Designing a minibinder against DNA polymerase III subunit chi

The chemical problem at this site is a mixture of grease and charge. On the chi subunit of DNA polymerase III from Methylophilaceae, aromatic and aliphatic side chains lie among many arginines and lysines, and a binder has to cover the former while accommodating the latter. All structures and binding effects described here were computed, with each verdict resting on how a structure prediction model judged the interface and none on measurement.

The target sequence was: MTRIEFFFNVSDKLQHALQLSAKALGKRRKLLIYAQSAAEAQRFQHLLWTQDAVSFHANCSSDDALAAETPLVVMWQEGALPHDDILVNLQAEQPLWFSRFTRLIEIVGVDEADKAAARQRYRFYRDRGYEIRSFDANGGALV

The starting 75-residue binder, which served as the first lead, was: MKKISKKELEKLLDEDMDEFDLAQIFASAFYGNNDEFQDLLFDDGGDELDELIKEQEKYYDEEFLPFVKKKKKKR

This is the structural model for those sequences.
């Protein structure tokens, strides 16, 4: 049963995904990053190498022969699913195969178009009775 | 963990808010996204986080949502 986690108020989705990846890999979890495009996937992989936050973490594309042995996999179109642990969704629409994963992480940006798309994804999960946990990317700043 | 007062919540609420908007407000009021909290997110057997979440969900269902529904009923 997939647990769904929404991170709200994210100013930079790729940087947030990078932070979550570093934490998850540090806890020896496996991640699949579902990017919107090949260009976004390449940008995310570039950030992994240049930010030193994850400089020794193995990563590959989902169609790589080593995907099943690699703890961080980046995918940008539907294909083989080498992991079943954590899925990070960067697409505007929910991946219909998300239920194969133990956890799904959704990231909500600050611009209105991204919020509108995320609102539809949130409604989709709520209408189907999934457990949703909601977090603020900036901490509880109401005080 | 902080719980938002009803006074502060009234200031944040808009009559047109849906459950997505309310989830965003609730998350900003009760969850911190700090390094320690993120560590709990990825721990195997995260009973501490699960207990905290259950307590927050109980408050959400028993206090937060009824208050919001009461306010929407005024209009």
């Amino acid at each position: 049963m997939t647990r769904i986690e929404f991170f709200f108020n994210v100013s930079d989705k790729l940087q947030h995904a990078l932070q979550l990846s570093a934490k998850a890999l540090g806890k020896r979890r496996k991640l699949l990053i579902y990017a919107q495009s090949a260009a976004e996937a390449q940008r995310f992989q570039h950030l992994l190498w240049t930010q030193d936050a994850v400089s020794f973490h193995a990563n590959c594309s989902s169609d790589d022969a080593l995907a099943a042995e690699t703890p961080l996999v980046v995918m940008w179109q539907e294909g083989a699913l080498p992991h079943d642990d954590i899925l990070v969704n960067l697409q505007a629409e929910q991946p219909l195969w998300f239920s194969r994963f133990t956890r799904l992480i959704e990231i909500v940006g600050v611009d209105e178009a991204d919020k509108a798309a995320a609102r539809q994804r949130y409604r989709f999960y709520r209408d189907r009775g999934y457990e949703i946990r909601s977090f603020d990317a900036n901490g509880g700043a109401l005080v | 963990m902080k719980k938002i007062s009803k006074k502060e919540l009234e200031k944040l609420l808009d009559e047109d808010m849906d459950e997505f908007d309310l989830a965003q407000i609730f998350a900003s009021a009760f969850y911190g996204n700090n390094d320690e909290f993120q560590d709990l997110l990825f721990d195997d057997g995260g009973d501490e986080l699960d207990e905290l979440i259950k307590e927050q969900e109980k408050y959400y269902d028993e206090e937060f949502l009824p208050f919001v529904k009461k306010k929407k009923k005024k209009r």

The first candidate was Gln24Glu/Asn34Gly. In the binder's second helix, Gln24 lay against target Phe8 and hydrogen-bonded to Asn9, while Asn34 in the third helix had no lasting contact. The pair was predicted to be harmless but no improvement, and was dropped. Glu24 stayed on Phe8 and exchanged Asn9 for a salt bridge with Lys115, perhaps an even trade, while Gly34 only grazed Asp136 and Gly139.

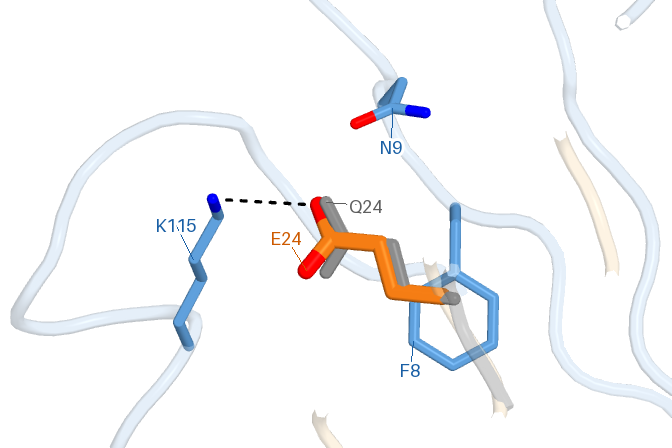
Gln24Glu near target Phe8, Asn9 and Lys115, with the old side chain gray, the new one orange and target residues blue. Dashes in these pictures mark polar contacts in a single prediction; some don't hold up in repeat predictions, and the text doesn't count them.

Next came Lys2Glu/Phe42Gln. Lys2 touched target Val143, and Phe42, in the third helix, sat among target Leu20, Lys23, Ala24, Lys27, Ile86, Arg103 and Ile105. This candidate was predicted to weaken binding and was rejected. The model could not place it reliably, so no new contacts could be read. Putting a polar amide into a largely greasy pocket was the likelier cause, though neither mutation was tried alone.

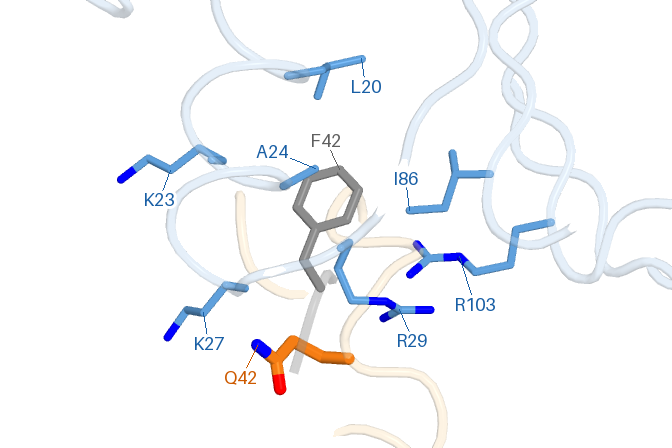
Phe42Gln overlaid on the earlier pose, with target Leu20, Lys23, Ala24, Lys27, Arg29, Ile86 and Arg103.

Ser28Glu changed a second-helix residue that rested on target Asp136 and made a backbone hydrogen bond with Ala141. Predicted binding hardly moved, and serine stayed. Glu28 hydrogen-bonded to Asn9 and still lay against Asp136, where like charges may have offset the gain.

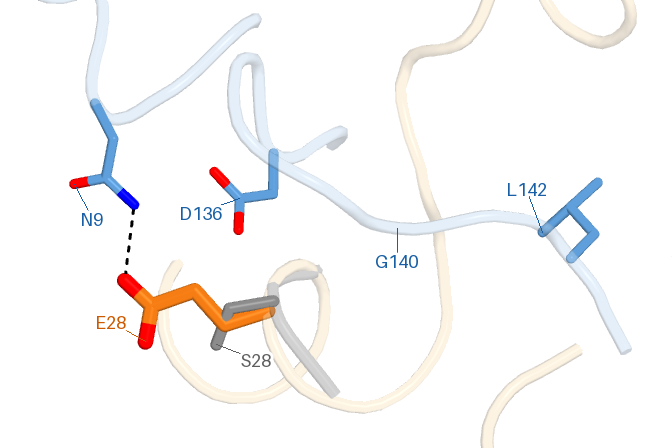
Ser28Glu with target Asn9, Asp136, Gly140 and Leu142.

Asp35Asn took the charge off a third-helix residue that formed a salt bridge with target Lys23. It was predicted to be neutral and was not kept. Asn35 merely brushed Gly139, which suggested that the bridge was dispensable, possibly because binder Asp39 also paired with Lys23.

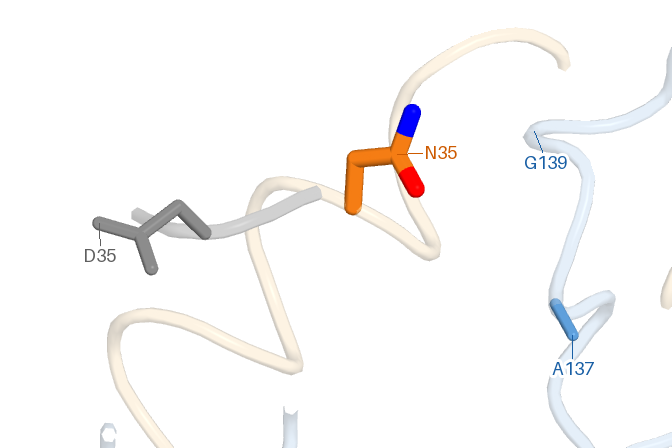
Asp35Asn near target Ala137 and Gly139, with the old binder overlaid on the new pose.

Ala29Lys lengthened a second-helix side chain that just reached target Leu142. The model predicted no real change in binding, so the lead stood. Lys29 found no steady partner and presumably faced solvent.

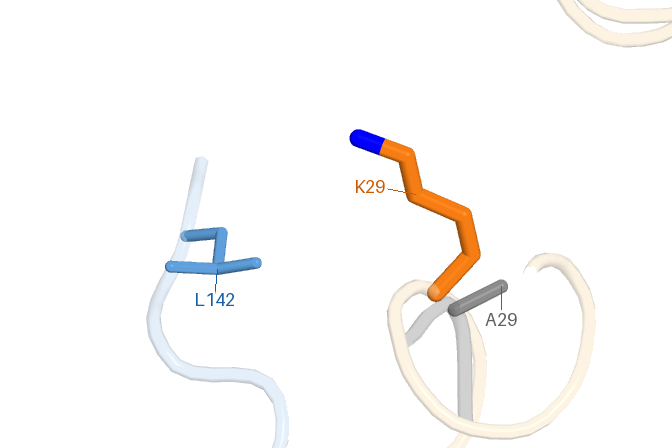
Ala29Lys beside target Leu142.

Asp21Asn altered the second helix where it made a salt bridge to target Arg119. This was predicted to be harmless, without earning a place in the lead. Asn21 hydrogen-bonded to the same arginine, so a neutral polar partner apparently sufficed.

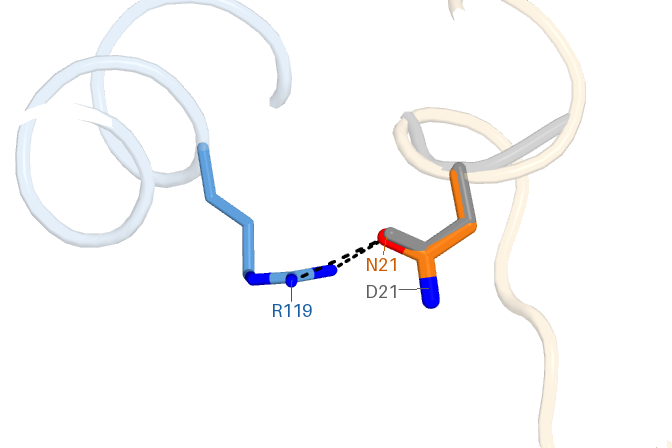
Asp21Asn beside target Arg119.

Glu19Asn/Ile53Arg involved two helices. Glu19, in the second, lay on target Tyr122 and paired with Arg126, while Ile53, in the fourth, covered Arg133 and Phe135. Binding was predicted to stay about the same, and both were left behind. Asn19 kept only a nonionic contact with Arg126. Arg53 gained a salt bridge to Glu131 but left Phe135 and put positive charge beside Arg133, so gains and losses may have cancelled.

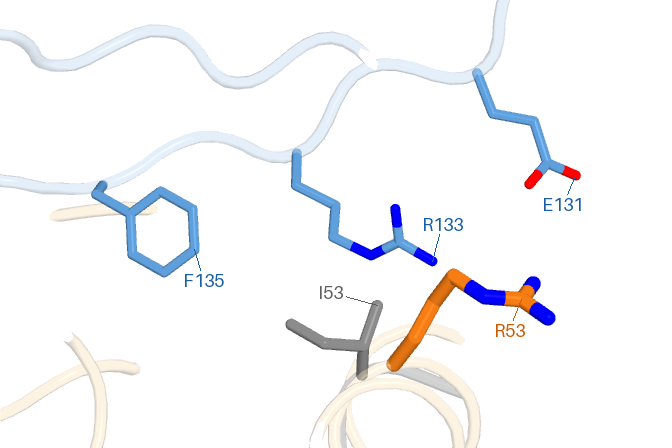
Ile53Arg with target Glu131, Arg133 and Phe135.

Ala29Phe offered a ring in place of the methyl group near target Leu142. The predicted effect was negligible, and alanine remained. Like lysine, phenylalanine made no persistent contact, suggesting that this position was poorly placed to engage the target.

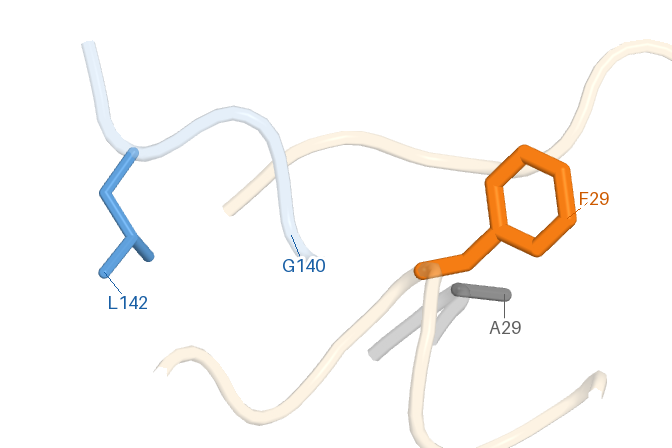
Ala29Phe near target Gly140 and Leu142.

Tyr31Phe removed a hydroxyl in the loop after the second helix, where Tyr31 made a backbone hydrogen bond with target Gly140. It was predicted to neither help nor harm, and was set aside. Phe31 lay on Phe135 and its backbone bonded to Asp136 instead, apparently an equivalent arrangement of the loop.

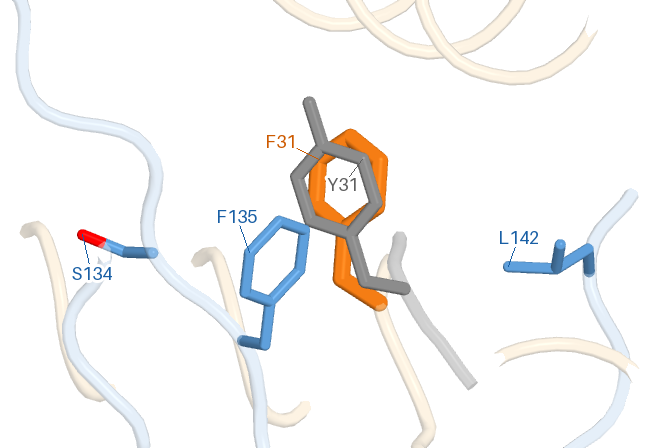
Tyr31Phe with target Ser134, Phe135 and Leu142.

Leu41Phe enlarged a third-helix residue that contacted target Phe7 and Phe135 and hydrogen-bonded through its backbone to Arg103. Predicted binding was level with the current lead, which was retained. The ring kept those interactions and also lay against Glu5, Arg103 and Ile105. The contacts did not explain why this wider reach brought no gain.

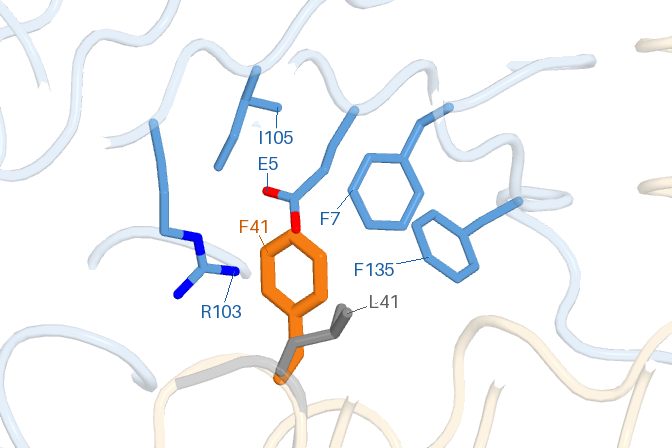
Leu41Phe among target Glu5, Phe7, Arg103, Ile105 and Phe135.

Gln24Met/Tyr31Glu replaced the glutamine on target Phe8 and Asn9 and the tyrosine whose backbone met Gly140. The combination was predicted to make little difference and went no further. Met24 held on to Phe8 alone, and Glu31 skimmed Gly139 and Gly140. Every residue tried at position 24 touched Phe8, so that contact may have mattered more than the polar tip.

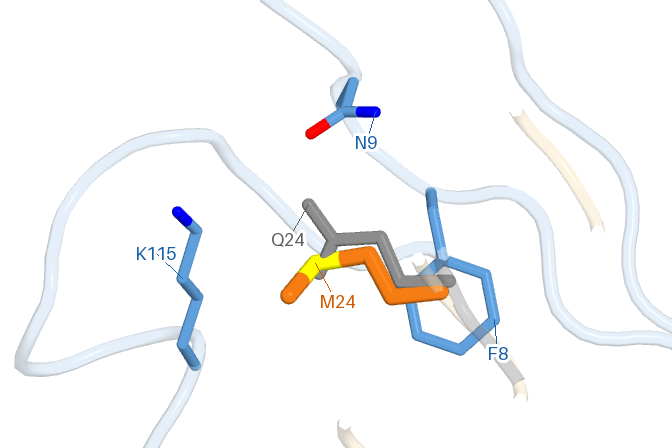
Gln24Met with target Phe8, Asn9 and Lys115.

Gln38Leu changed a third-helix residue lying against target Leu20 and Lys23. It was predicted to strengthen binding and became the current lead. Leu38 contacted Phe7, Gln19 and Lys23, and a hydrocarbon probably suited the aromatic ring and lysine stem better than an amide did. Elsewhere, binder Ser28 now hydrogen-bonded to target Asn9 and Asp136.

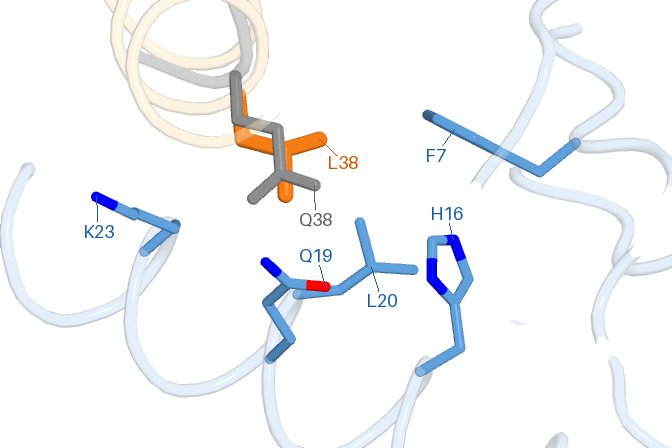
Gln38Leu with target Phe7, His16, Gln19, Leu20 and Lys23.

Asn34Ile was made in that background, where Asn34 hydrogen-bonded to the backbone of target Ala137. The mutation was predicted to be helpful and was carried forward. Ile34 rested on Ala137, and binder Leu38 now reached target Leu20. Since glycine had shown no benefit in an earlier pair, the gain plausibly came from adding nonpolar bulk rather than just removing the amide.

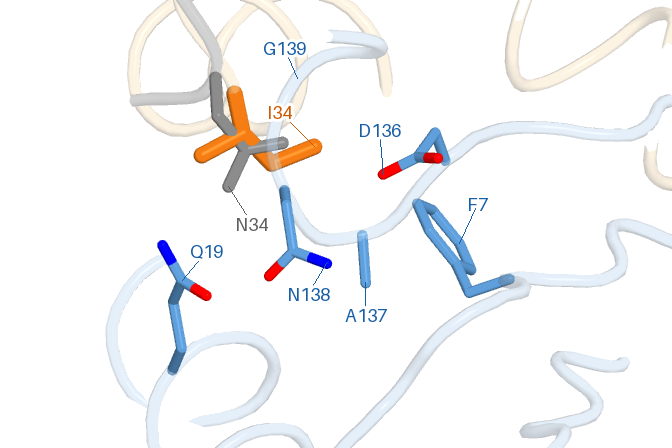
Asn34Ile with target Phe7, Gln19, Asp136, Ala137, Asn138 and Gly139.

Ser28Glu was then tried on the current lead, whose serine hydrogen-bonded to target Asn9 and Asp136. Here it was predicted to be harmful and was discarded. Glu28 retained only the Asn9 bond, and the backbone bond between binder Gly32 and target Gly139 disappeared. A carboxylate cannot normally donate a hydrogen bond to aspartate, which may explain why the swap was tolerated before serine took on that role but costly afterwards.

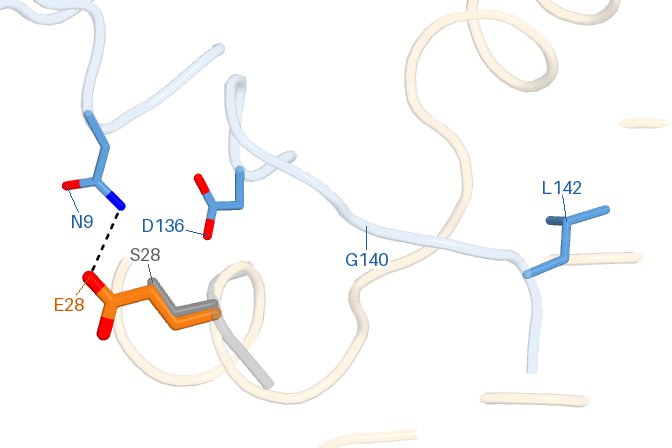
Ser28Glu in the updated binder, with target Asn9, Asp136, Gly140 and Leu142.

Gly32Leu added a side chain to the loop residue whose backbone bonded to target Gly139. The model predicted stronger binding, and this candidate took over as lead. Leu32 preserved the backbone bond and settled on Phe135, probably burying nonpolar surface that glycine could not reach.

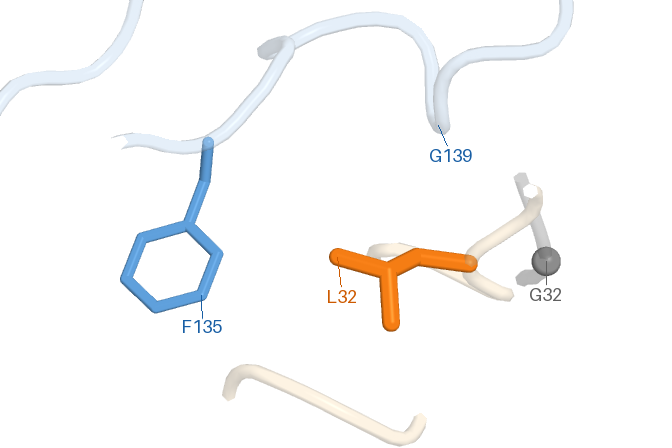
Gly32Leu with target Phe135 and Gly139.

Leu41Met/Leu49Tyr followed. In the current lead, Leu41 lay against target Arg103, and Leu49 in the fourth helix had no stable contact. Together the mutations were predicted to strengthen binding, and both were adopted. Met41 contacted Glu5 and Phe7, with a backbone hydrogen bond to Arg103. Tyr49 lay on Arg3 and Phe135 and hydrogen-bonded to Glu5, while binder Asp50 gained a salt bridge to Arg3. A ring with a polar tip seemed well matched to this mixed surface, but the credit could not be divided between the mutations.

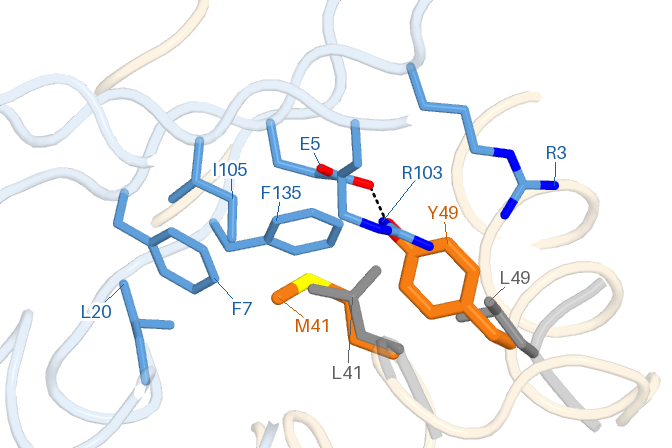
Leu41Met/Leu49Tyr with target Arg3, Glu5, Phe7, Leu20, Arg103, Ile105 and Phe135.

Asp39Tyr/Phe42Tyr changed two third-helix residues. Asp39 touched target Lys27 and formed a salt bridge with Lys23, and Phe42 filled the pocket around Leu20, Ala24, Ile86 and Ile105. The pair was predicted to weaken binding severely and was rejected. Tyr39 had no lasting contact, Tyr42 no longer met Leu20 or Ile105, and binder Leu32 and Ile34 lost their holds on target Gly139 and Ala137. The missing salt bridge, a hydroxyl ill suited to the pocket, or both could have been responsible.

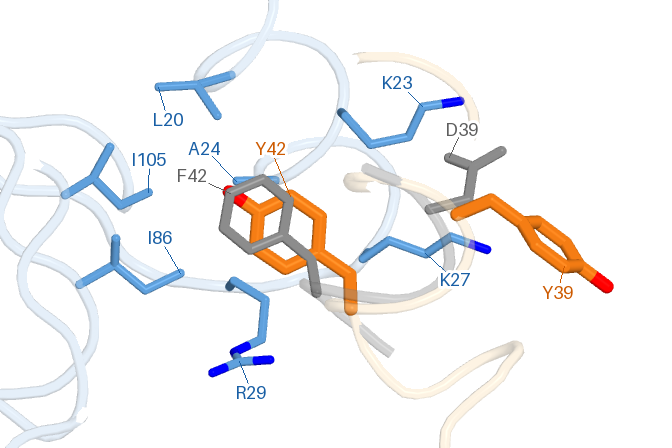
Asp39Tyr/Phe42Tyr with target Leu20, Lys23, Ala24, Lys27, Arg29, Ile86 and Ile105.

Glu63Val replaced a fourth-helix residue with no steady target contact. It was predicted to be harmful, and glutamate was kept. Val63 made no steady contact either, so the interface offered no explanation. Valine's low helix propensity was one possibility.

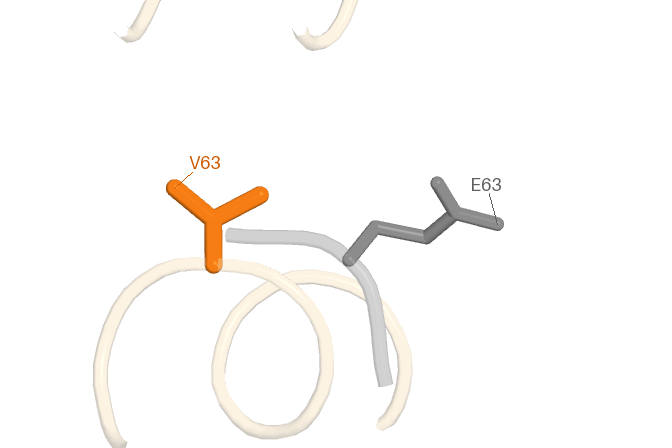
Glu63Val, with no target residue near enough to be drawn.

The best design overall carried Gly32Leu/Asn34Ile/Gln38Leu/Leu41Met/Leu49Tyr. It was predicted to bind far better than the start, with a confidently modelled interface.

Its sequence was: MKKISKKELEKLLDEDMDEFDLAQIFASAFYLNIDEFLDLMFDDGGDEYDELIKEQEKYYDEEFLPFVKKKKKKR

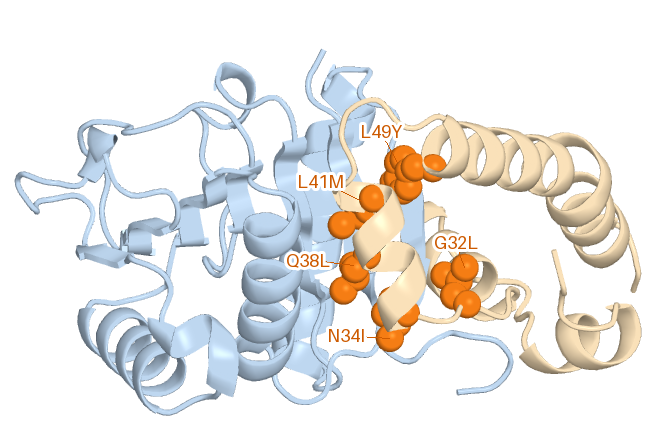
The final complex, with the target pale blue, the binder pale orange and side chains that differ from the start as orange spheres.

The predictions favored nonpolar cover over target Phe7, Phe135 and Ala137, supplied by binder Leu32, Ile34, Phe37 and Leu38, along with the Met41/Tyr49 pair reaching Glu5 and Arg3. Binder Phe42 occupied the pocket around target Leu20, Ile86 and Ile105, and the never-mutated Phe20 sat among target Phe8, Val108 and Tyr122. At binder position 28, the model preferred a small hydroxyl able to bond with target Asn9 and Asp136.

Binder acids at positions 18, 19, 21, 35, 39 and 50 met the target's basic residues, although neutral amides were tolerated at 21, at 35 and, in a double mutant, at 19. Extra bulk at 29 offered no predicted benefit. The predictions argued against glutamate at 28 once the serine's bonds had formed, against valine at 63 and, with the caveat that only paired mutations were tried, against losing Asp39 or giving position 42 a polar group.